The target is homoserine dehydrogenase from Desulfovibrio.

Target sequence: MAIVGLGRVGTFFLERLLKHANEGIRITAVVEMRDTPGKLRAQEEGIPIYTLGELSDHSENLDLIFELTGSLNVRAQLKSDLALAGNSRTIVVPETVAHVISCLLGEGCLPDVHPDKGF

Starting minibinder: GLSTPESRAEFREEEREFNAVMAARRRLLLEALDEIAAQGNSPGVRAFFRNIYRIFMKRRAEKLRALEARFAQ

Computed backbone of the complex, before any changes:
Amino acid sequence: MAIVGLGRVGTFFLERLLKHANEGIRITAVVEMRDTPGKLRAQEEGIPIYTLGELSDHSENLDLIFELTGSLNVRAQLKSDLALAGNSRTIVVPETVAHVISCLLGEGCLPDVHPDKGF
Amino acid sequence: GLSTPESRAEFREEEREFNAVMAARRRLLLEALDEIAAQGNSPGVRAFFRNIYRIFMKRRAEKLRALEARFAQ
Repeated sequence: MAIVGLGRVGTFFLERLLKHANEGIRITAVVEMRDTPGKLRAQEEGIPIYTLGELSDHSENLDLIFELTGSLNVRAQLKSDLALAGNSRTIVVPETVAHVISCLLGEGCLPDVHPDKGF
Repeated sequence: GLSTPESRAEFREEEREFNAVMAARRRLLLEALDEIAAQGNSPGVRAFFRNIYRIFMKRRAEKLRALEARFAQ
């Protein structure tokens, strides 16, 4: 599986999954262009850091991509890149599913990423 | 501990709440799996969700043992 976006949400999800790396959860690629805590953690773990285009080029063996940037443009570009690569197999998973998984794997839920209106 | 009727009643109440929370979380996982299955359901997708479910159940068992230990005095 891969993670696109290692902001606060993606970093939290990455760290939750890494606690269970020996239990069949394998993160094979991440996409993050900024120097976030999640990017640093992926580098420490030896997980490849790709651009969005590079991720699509290495998608033949990916079952799941978690798209966690909150950007409709990124989600649309990712789906377009997969389609142009002829990949109808890889599933682009929304943030809401990552939130559910994070809550199931540990204590508490994903951090609040909506700083407006008190969440 | 579990040596008094009051302690046993308190444990059973917390156990009921624990079971209810875990059942609701399990239901959320199955709903998330259904959403993904609408987009595609490869063996790799199924294997990922089986692993998540197994981790959830392992953690559930650990949390239940911790709850029991709080009342074992």

Every structure and binding outcome here is a computer prediction, not a measurement.

## Mutant 1: Q39Y

Suppose the binder carries Q39Y in its first helix. Is it predicted to bind more poorly?

No, about as well as before. Binder Gln39 rests against target Ile91, and tyrosine keeps that contact while also reaching target Pro94. Binder Val45 and Phe49 gain hydrophobic contacts, but binder Ser42 loses its hydrogen bond to target Asp63. The gains and losses may cancel, and the starting design remains the parent sequence.

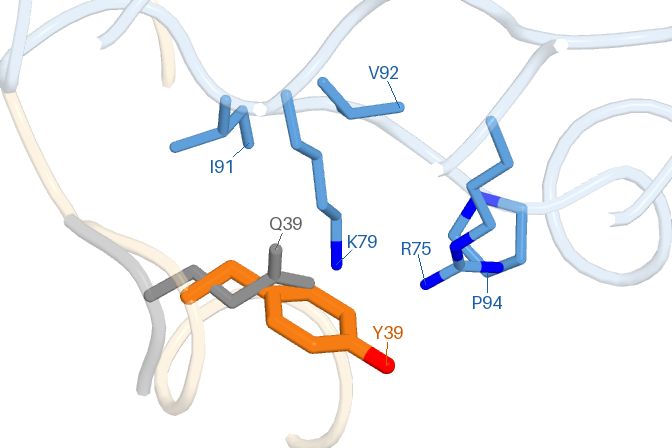
Q39Y near target Ile91 and Pro94, with the old side chain gray, the new one orange and target residues blue. In every panel, a dashed line is a polar contact in that particular model; the text follows the consensus of the predictions, so the two can differ.

## Mutant 2: S42N, I55L, K58L

Would replacing the parent sequence with the S42N, I55L, K58L mutant improve predicted binding?

No, it is a lateral change and is not kept. In the binder's loop, Asn42 hydrogen-bonds to the backbone of target Arg89, where serine bonds to target Asp63. In the second helix, Leu55 meets target His20, Glu23, Ile25 and Leu105 just as isoleucine does. Binder Leu58 gives up the salt bridge to target Glu23, which appears dispensable in this combination.

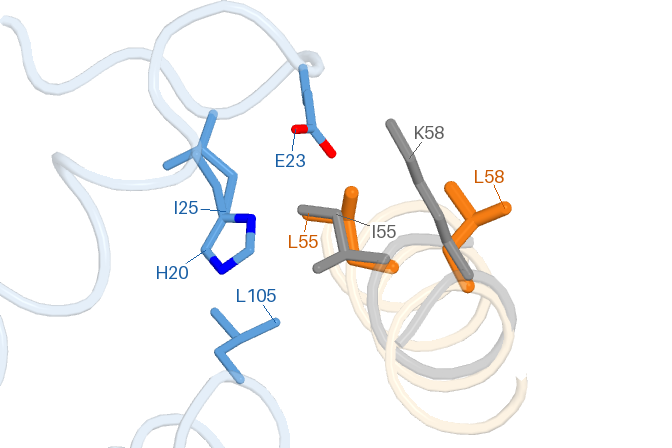
I55L and K58L beside target His20, Glu23, Ile25 and Leu105.

## Mutant 3: L29V

Which way does the computed affinity move with L29V?

Downward, so the parent sequence stands. Either side chain on the binder's first helix touches target Leu104, but with valine, binder Arg25 loses its own contact there and binder Ser42 loses its bond to target Asp63. Valine is shorter and less suited to a helix, so it may support this part of the interface less well.

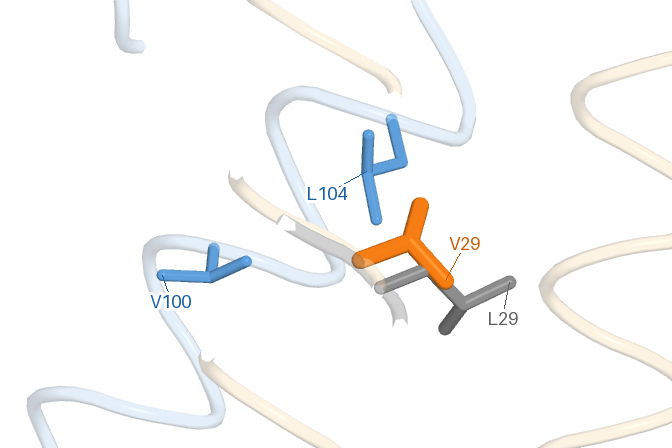
L29V with target Val100 and Leu104.

## Mutant 4: F48M, I55M, K63R

Suppose F48M, I55M and K63R are all present in the second helix. Should we expect a poorer binder?

Yes, a far poorer one, and the swaps are dropped. In the parent sequence, Phe48 sits among target Met1, Ile25, Leu64, Phe66 and Ile101. Binder Ile55 lies against target Ile25 and Leu105, among others, and binder Lys63 pairs with target Glu107. The mutant cannot be placed reliably on the target, so its contacts are unknown. Losing the aromatic ring is a plausible cause, but no single swap can be blamed.

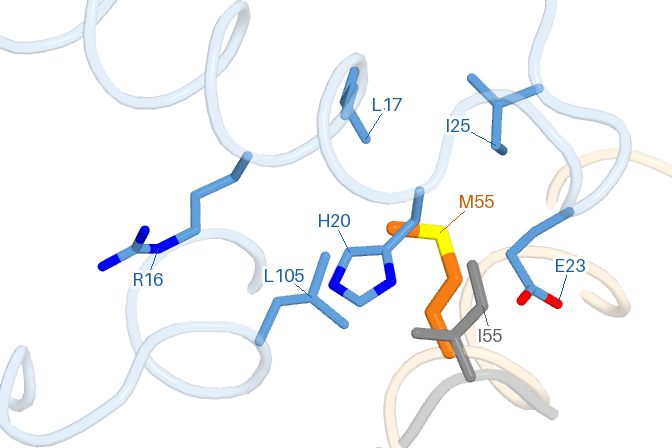
I55M among target His20, Glu23, Ile25 and Leu105.

## Mutant 5: R59F

Would trading the parent sequence for the R59F mutant improve modelled binding?

Yes, it is an improvement. Arg59, in the binder's second helix, lies against target Leu105 and Gly106 and forms a salt bridge with target Glu107. Phenylalanine forfeits the bridge and settles against Gly106 and Glu107 in that target loop. Glycine leaves the backbone accessible, and a flat ring may suit that surface better than a flexible, charged chain. R59F joins the parent sequence.

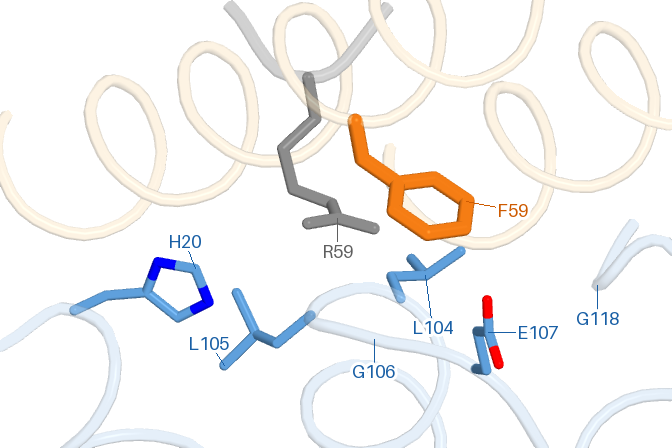
R59F beside target Leu105, Gly106 and Glu107.

## Mutant 6: A32K

In which direction does A32K shift the predicted affinity?

Upward. Ala32, in the binder's first helix, only grazes target Val97 and Val100, whereas lysine lies against target Val100 and Ile101. These partners are hydrophobic, so lysine's long carbon chain is probably the useful part. Farther away, binder Glu17 gains a salt bridge to target Lys117 while binder Arg25 loses one to target Asp112. A32K is carried forward with R59F.

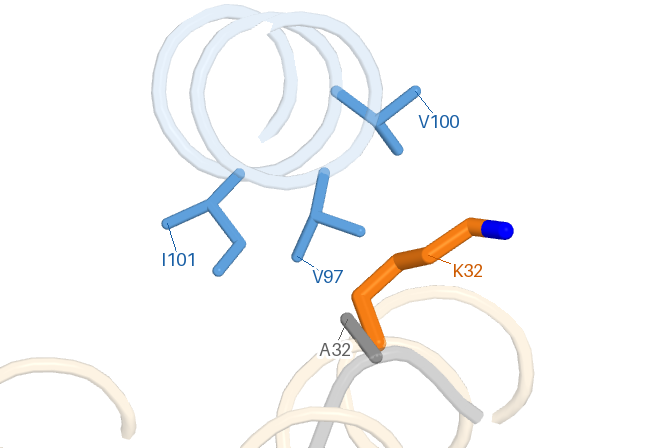
A32K with target Val97, Val100 and Ile101.

## Mutant 7: F56V

If F56V is present, does the design become a poorer binder in the prediction?

Yes, a much poorer one, so Phe56 stays. Valine still reaches target Leu104 from the binder's second helix, but offers far less surface than the ring. Binder Glu17 also loses hold of target His114, Lys117 and Phe119. The ring's bulk may both cover the target's leucine and help keep the binder's helices in position.

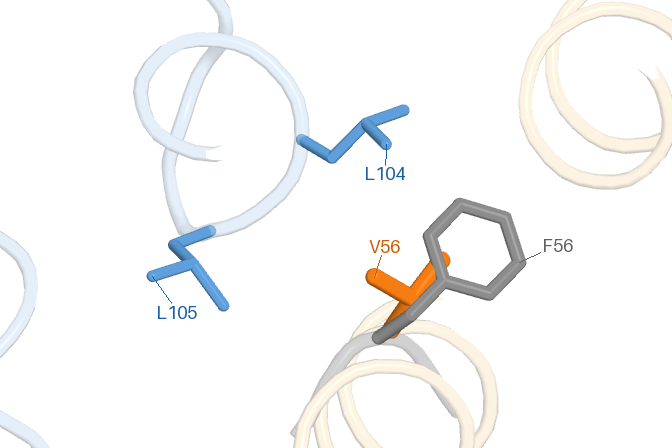
F56V next to target Leu104 and Leu105.

## Mutant 8: K32L

Would the K32L mutant be expected to bind better than the parent sequence?

No, it is a large setback, and lysine is retained. Binder Leu32 keeps the contact with target Val100 but loses target Ile101. Hydrophobic character alone seems insufficient here. A long, unbranched chain may reach a surface that neither small alanine nor branched leucine can, while leaving its charged tip in water.

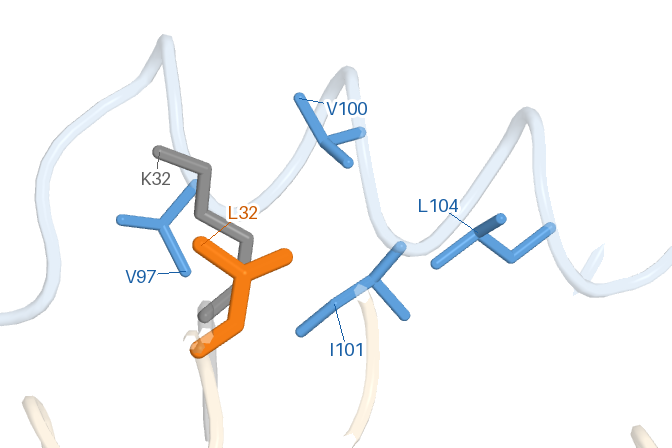
K32L among target Val97, Val100, Ile101 and Leu104.

## Mutant 9: F59R

Where does the modelled affinity go with F59R?

Downward. Returning arginine to binder position 59 restores the salt bridge to target Glu107 and adds a hydrogen bond to the backbone of target Leu105. Meanwhile, binder Glu17 loses its bridge to target Lys117. Exposed polar bonds compete with water and may be worth less here than the ring's packing. The result agrees with mutant 5, and the parent sequence keeps Phe59.

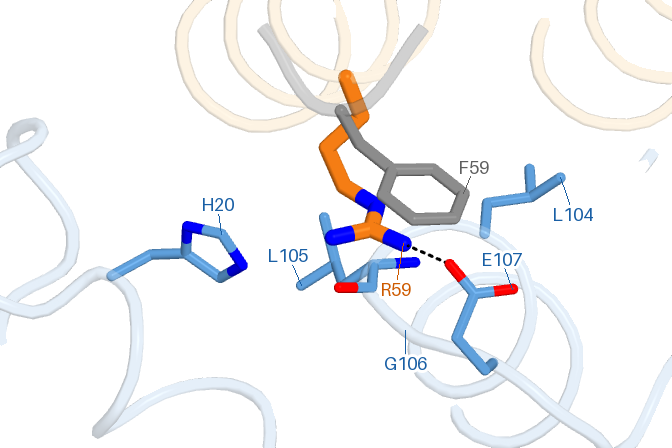
F59R with target Leu105, Gly106 and Glu107.

## Mutant 10: K32A, K58R, F59R

Suppose the binder takes K32A, K58R and F59R together. Is its computed binding poorer?

Yes, it is poorer, and none of the swaps is kept. Binder Ala32 again only brushes the target, and binder Arg59 exchanges the ring's packing on target Glu107 for a salt bridge. Binder Arg58 preserves the bridge to target Glu23 and adds a hydrogen bond to target His20. Given the earlier mutants, the two reversions could explain the decline, leaving the effect of K58R unresolved.

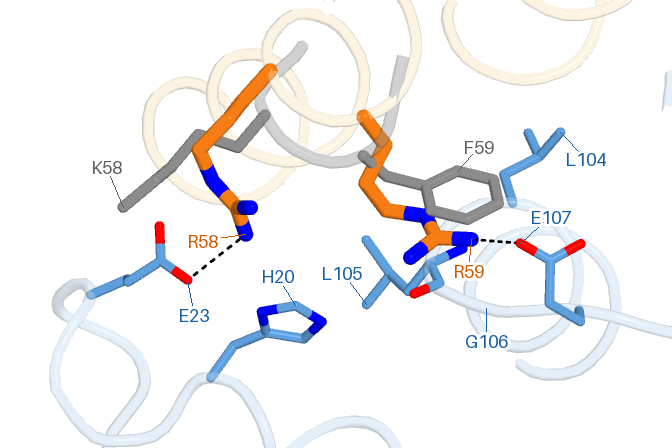
F59R and K58R near target His20, Glu23, Leu105 and Glu107.

## Mutant 11: F48L

Would adopting F48L improve predicted binding to the target?

No, it is a severe setback, and the binder keeps Phe48. That ring touches target Met1, Ile25, Leu64 and Phe66; leucine keeps the others but loses Ile25. Binder Leu28 and Leu29 also shed contacts. This hydrophobic patch seems to need a broad side chain, which also fits mutant 4, where methionine replaces the ring alongside other swaps.

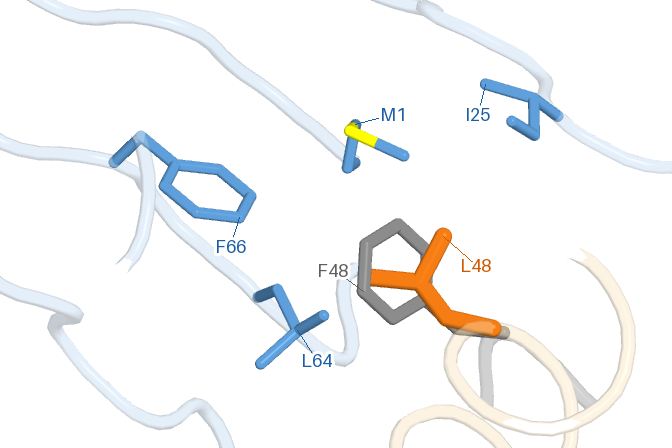
F48L among target Met1, Ile25, Leu64 and Phe66.

## Mutant 12: L28V

Which way does L28V move the expected affinity?

Nowhere much; it stays about level. Leu28, in the binder's first helix, touches target Val100 and Leu104, while valine retains only the latter. No other contacts change, suggesting that this position can tolerate a shorter hydrophobic side chain. The parent sequence is unchanged.

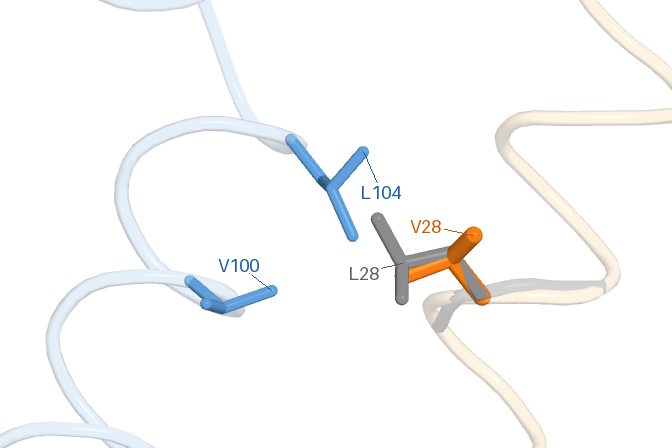
L28V beside target Val100 and Leu104.

## Mutant 13: K63S

With K63S in place, is the mutant predicted to be a poorer binder?

Yes, a poorer one, so the swap is set aside. In the current parent sequence, Lys63 forms a salt bridge with target Glu107, hydrogen-bonds to the backbone of target Gly118 and leans on target Phe119. Serine makes only glancing contact with that glycine. It probably lacks both the reach and the charge to engage these target loops.

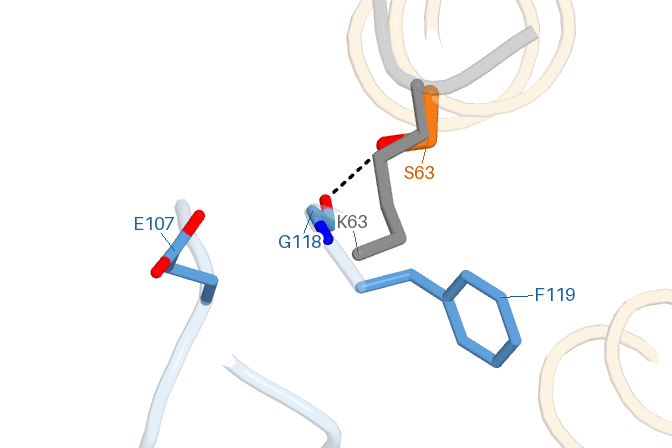
K63S with target Glu107, Gly118 and Phe119.

## Mutant 14: R25W, V45Y, K63Y

Would exchanging the parent sequence for the R25W, V45Y, K63Y mutant improve computed binding?

No, it is a major setback and goes no further. Before the swaps, binder Arg25 touches target Leu104 and Leu110, binder Val45 touches target Leu64, and binder Lys63 links target Glu107, Gly118 and Phe119. Afterward, no trustworthy bound arrangement emerges. The bulky rings may crowd the interface, but there are no new contacts to show which matters.

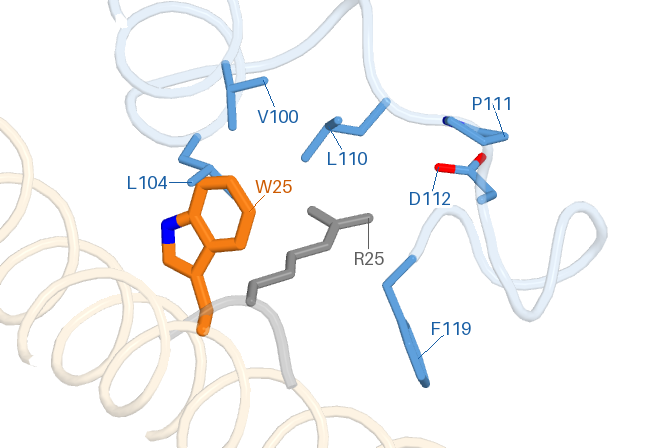
R25W, with the mutant overlaid on the parent sequence's pose, near target Leu104, Leu110, Pro111 and Asp112.

## Mutant 15: I36L

In which direction does the predicted affinity move with I36L?

Downward, so Ile36 stays in the binder's first helix. Both isomers touch target Val93 and Val97, so the local contacts do not explain the result. Elsewhere, binder Gln39, Ser42 and Val45 gain contacts while binder Glu17 and Val21 lose target Phe119. The different branching may shift how the whole binder sits.

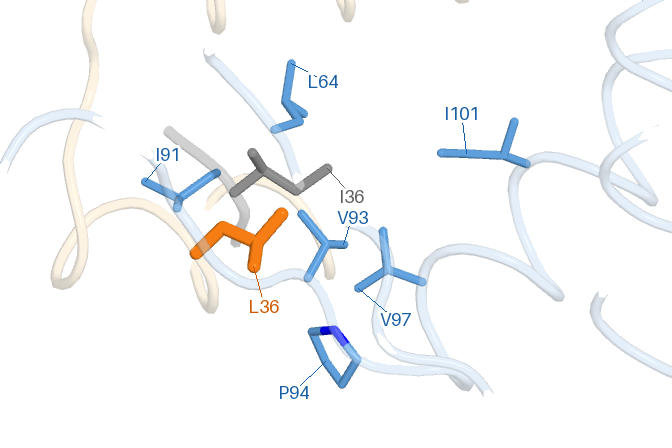
I36L near target Ile91, Val93 and Val97.

## Mutant 16: S3G, N51A, A61E

Suppose S3G, N51A and A61E are present. Does the modelled binding become poorer?

No, it becomes better, and all three swaps enter the parent sequence. Asn51, in the binder's second helix, hydrogen-bonds to the backbone of target Gly24 and touches target Ile25. Alanine gives up that bond and rests against target Glu23 and Ile25. Binder positions 3, in a loop, and 61, in the second helix, have no lasting target contact before or after. Alanine's small size and preference for helices may help, but the credit belongs to the set.

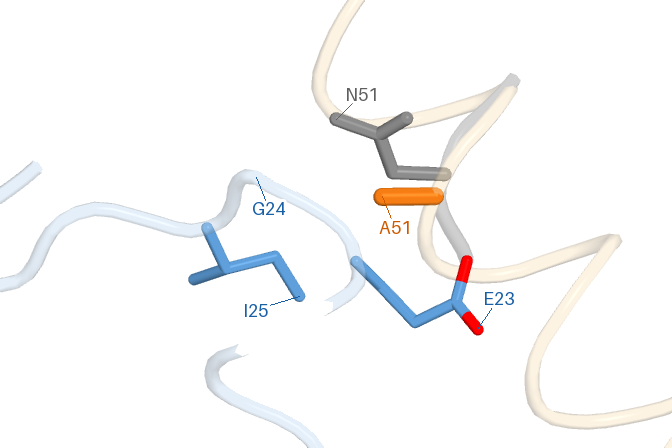
N51A beside target Glu23, Gly24 and Ile25.

## Mutant 17: E35D, F56M, F59L

Would a mutant with E35D, F56M and F59L be predicted to improve on the parent sequence?

No, it is a large setback and is discarded. Binder Glu35 only skims target Val97, and aspartate loses even that. Binder Met56 still meets target Leu104, while binder Leu59 touches target His20 and Leu105 but leaves target Gly106 and Glu107. Removing both rings is a likely cause, given the earlier single swaps at these positions, though the effects cannot be separated here.

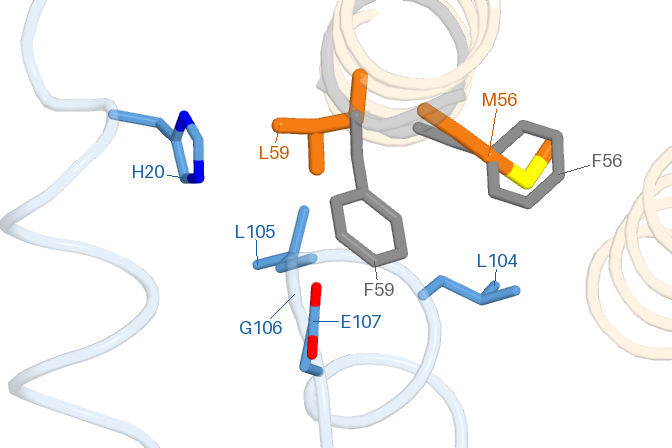
F59L and F56M with target His20, Leu104, Leu105, Gly106 and Glu107.

## Mutant 18: K63Y

Which way does the computed affinity go with K63Y alone?

Sharply downward, so the binder retains Lys63. Tyrosine still touches target Phe119 and finds a backbone hydrogen bond at target Lys117 in place of Gly118, but the salt bridge to target Glu107 disappears. Together with K63S, this suggests that bulk and hydrogen bonding cannot replace lysine's flexible reach and positive charge.

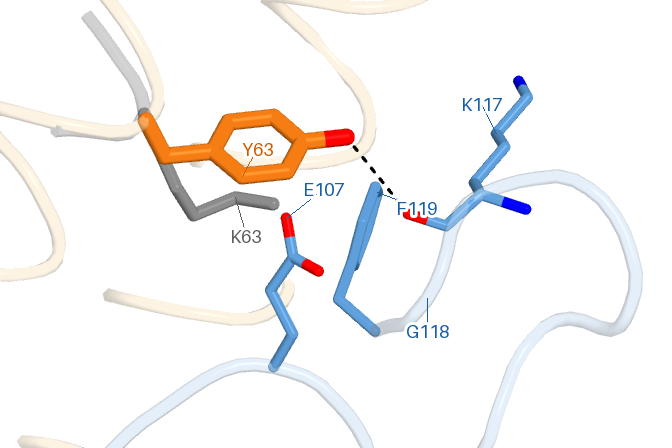
K63Y among target Glu107, Lys117, Gly118 and Phe119.

## Mutant 19: F18L, I36Y, Q39I

Suppose the first helix carries F18L, I36Y and Q39I. Is a poorer binder expected?

Yes, a far poorer one, and the parent sequence stands. Binder Phe18 touches target Phe119, whereas leucine finds no stable partner, and binder Glu14 and Glu17 lose contacts with target Lys117. Binder Tyr36 still meets target Ile91, Val93 and Val97, and binder Ile39 still meets target Ile91. A looser hold on the end of the target chain or crowding by tyrosine could contribute, but neither is isolated.

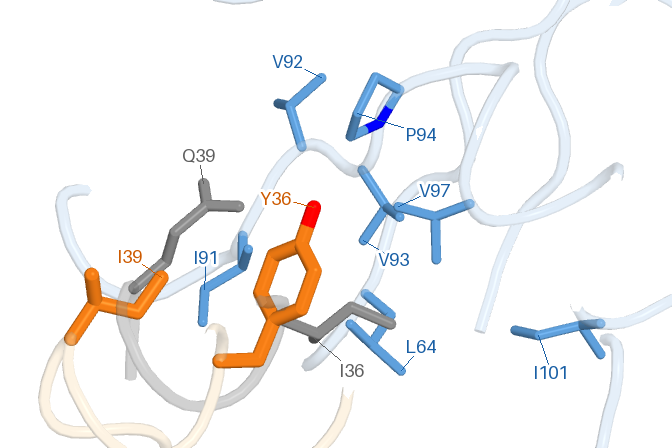
I36Y and Q39I near target Ile91, Val93 and Val97.

## The design and its target

The best design overall is mutant 16, which carries S3G, A32K, N51A, R59F and A61E and is predicted to bind far better than the starting minibinder.

Its sequence: GLGTPESRAEFREEEREFNAVMAARRRLLLEKLDEIAAQGNSPGVRAFFRAIYRIFMKFREEKLRALEARFAQ

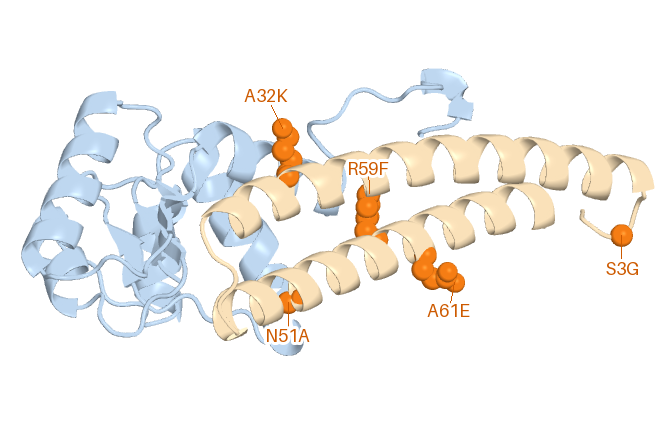
The whole final complex, with the target pale blue, the binder pale orange and side chains that differ from the start shown as orange spheres.

The predictions favor a binder whose two helices cover the target's hydrophobic surface with well-matched shapes. Phenylalanine is preferred at binder position 48 against target Met1, Leu64 and Phe66, at position 56 against target Leu104, and at position 59 along target Leu105, Gly106 and Glu107. On the binder's first helix, they favor Leu29 against target Ile101 and Leu104, the long chain of Lys32 across target Val100 and Ile101, and Ile36 against target Ile91, Val93 and Val97.

At the edge of this surface, the predictions favor lysine at binder position 63, reaching target Glu107, Gly118 and Phe119. Binder Glu14, Glu17, Phe18 and Val21 also engage the end of the target chain, and many poorer mutants lose some of these contacts, although none of those positions is changed alone. Binder Ala51 is favored in company with Gly3 and Glu61. Binder positions 28 and 39 each tolerate a swap, as do 42, 55 and 58 when changed together.

The predictions argue against shrinking the binder's Phe48, Phe56 or Leu29, trading its Phe59 for a salt bridge, putting leucine at 32 or 36, or replacing its Lys63 with serine or tyrosine. On this target, a side chain's reach and shape appear to matter as much as whether it is hydrophobic.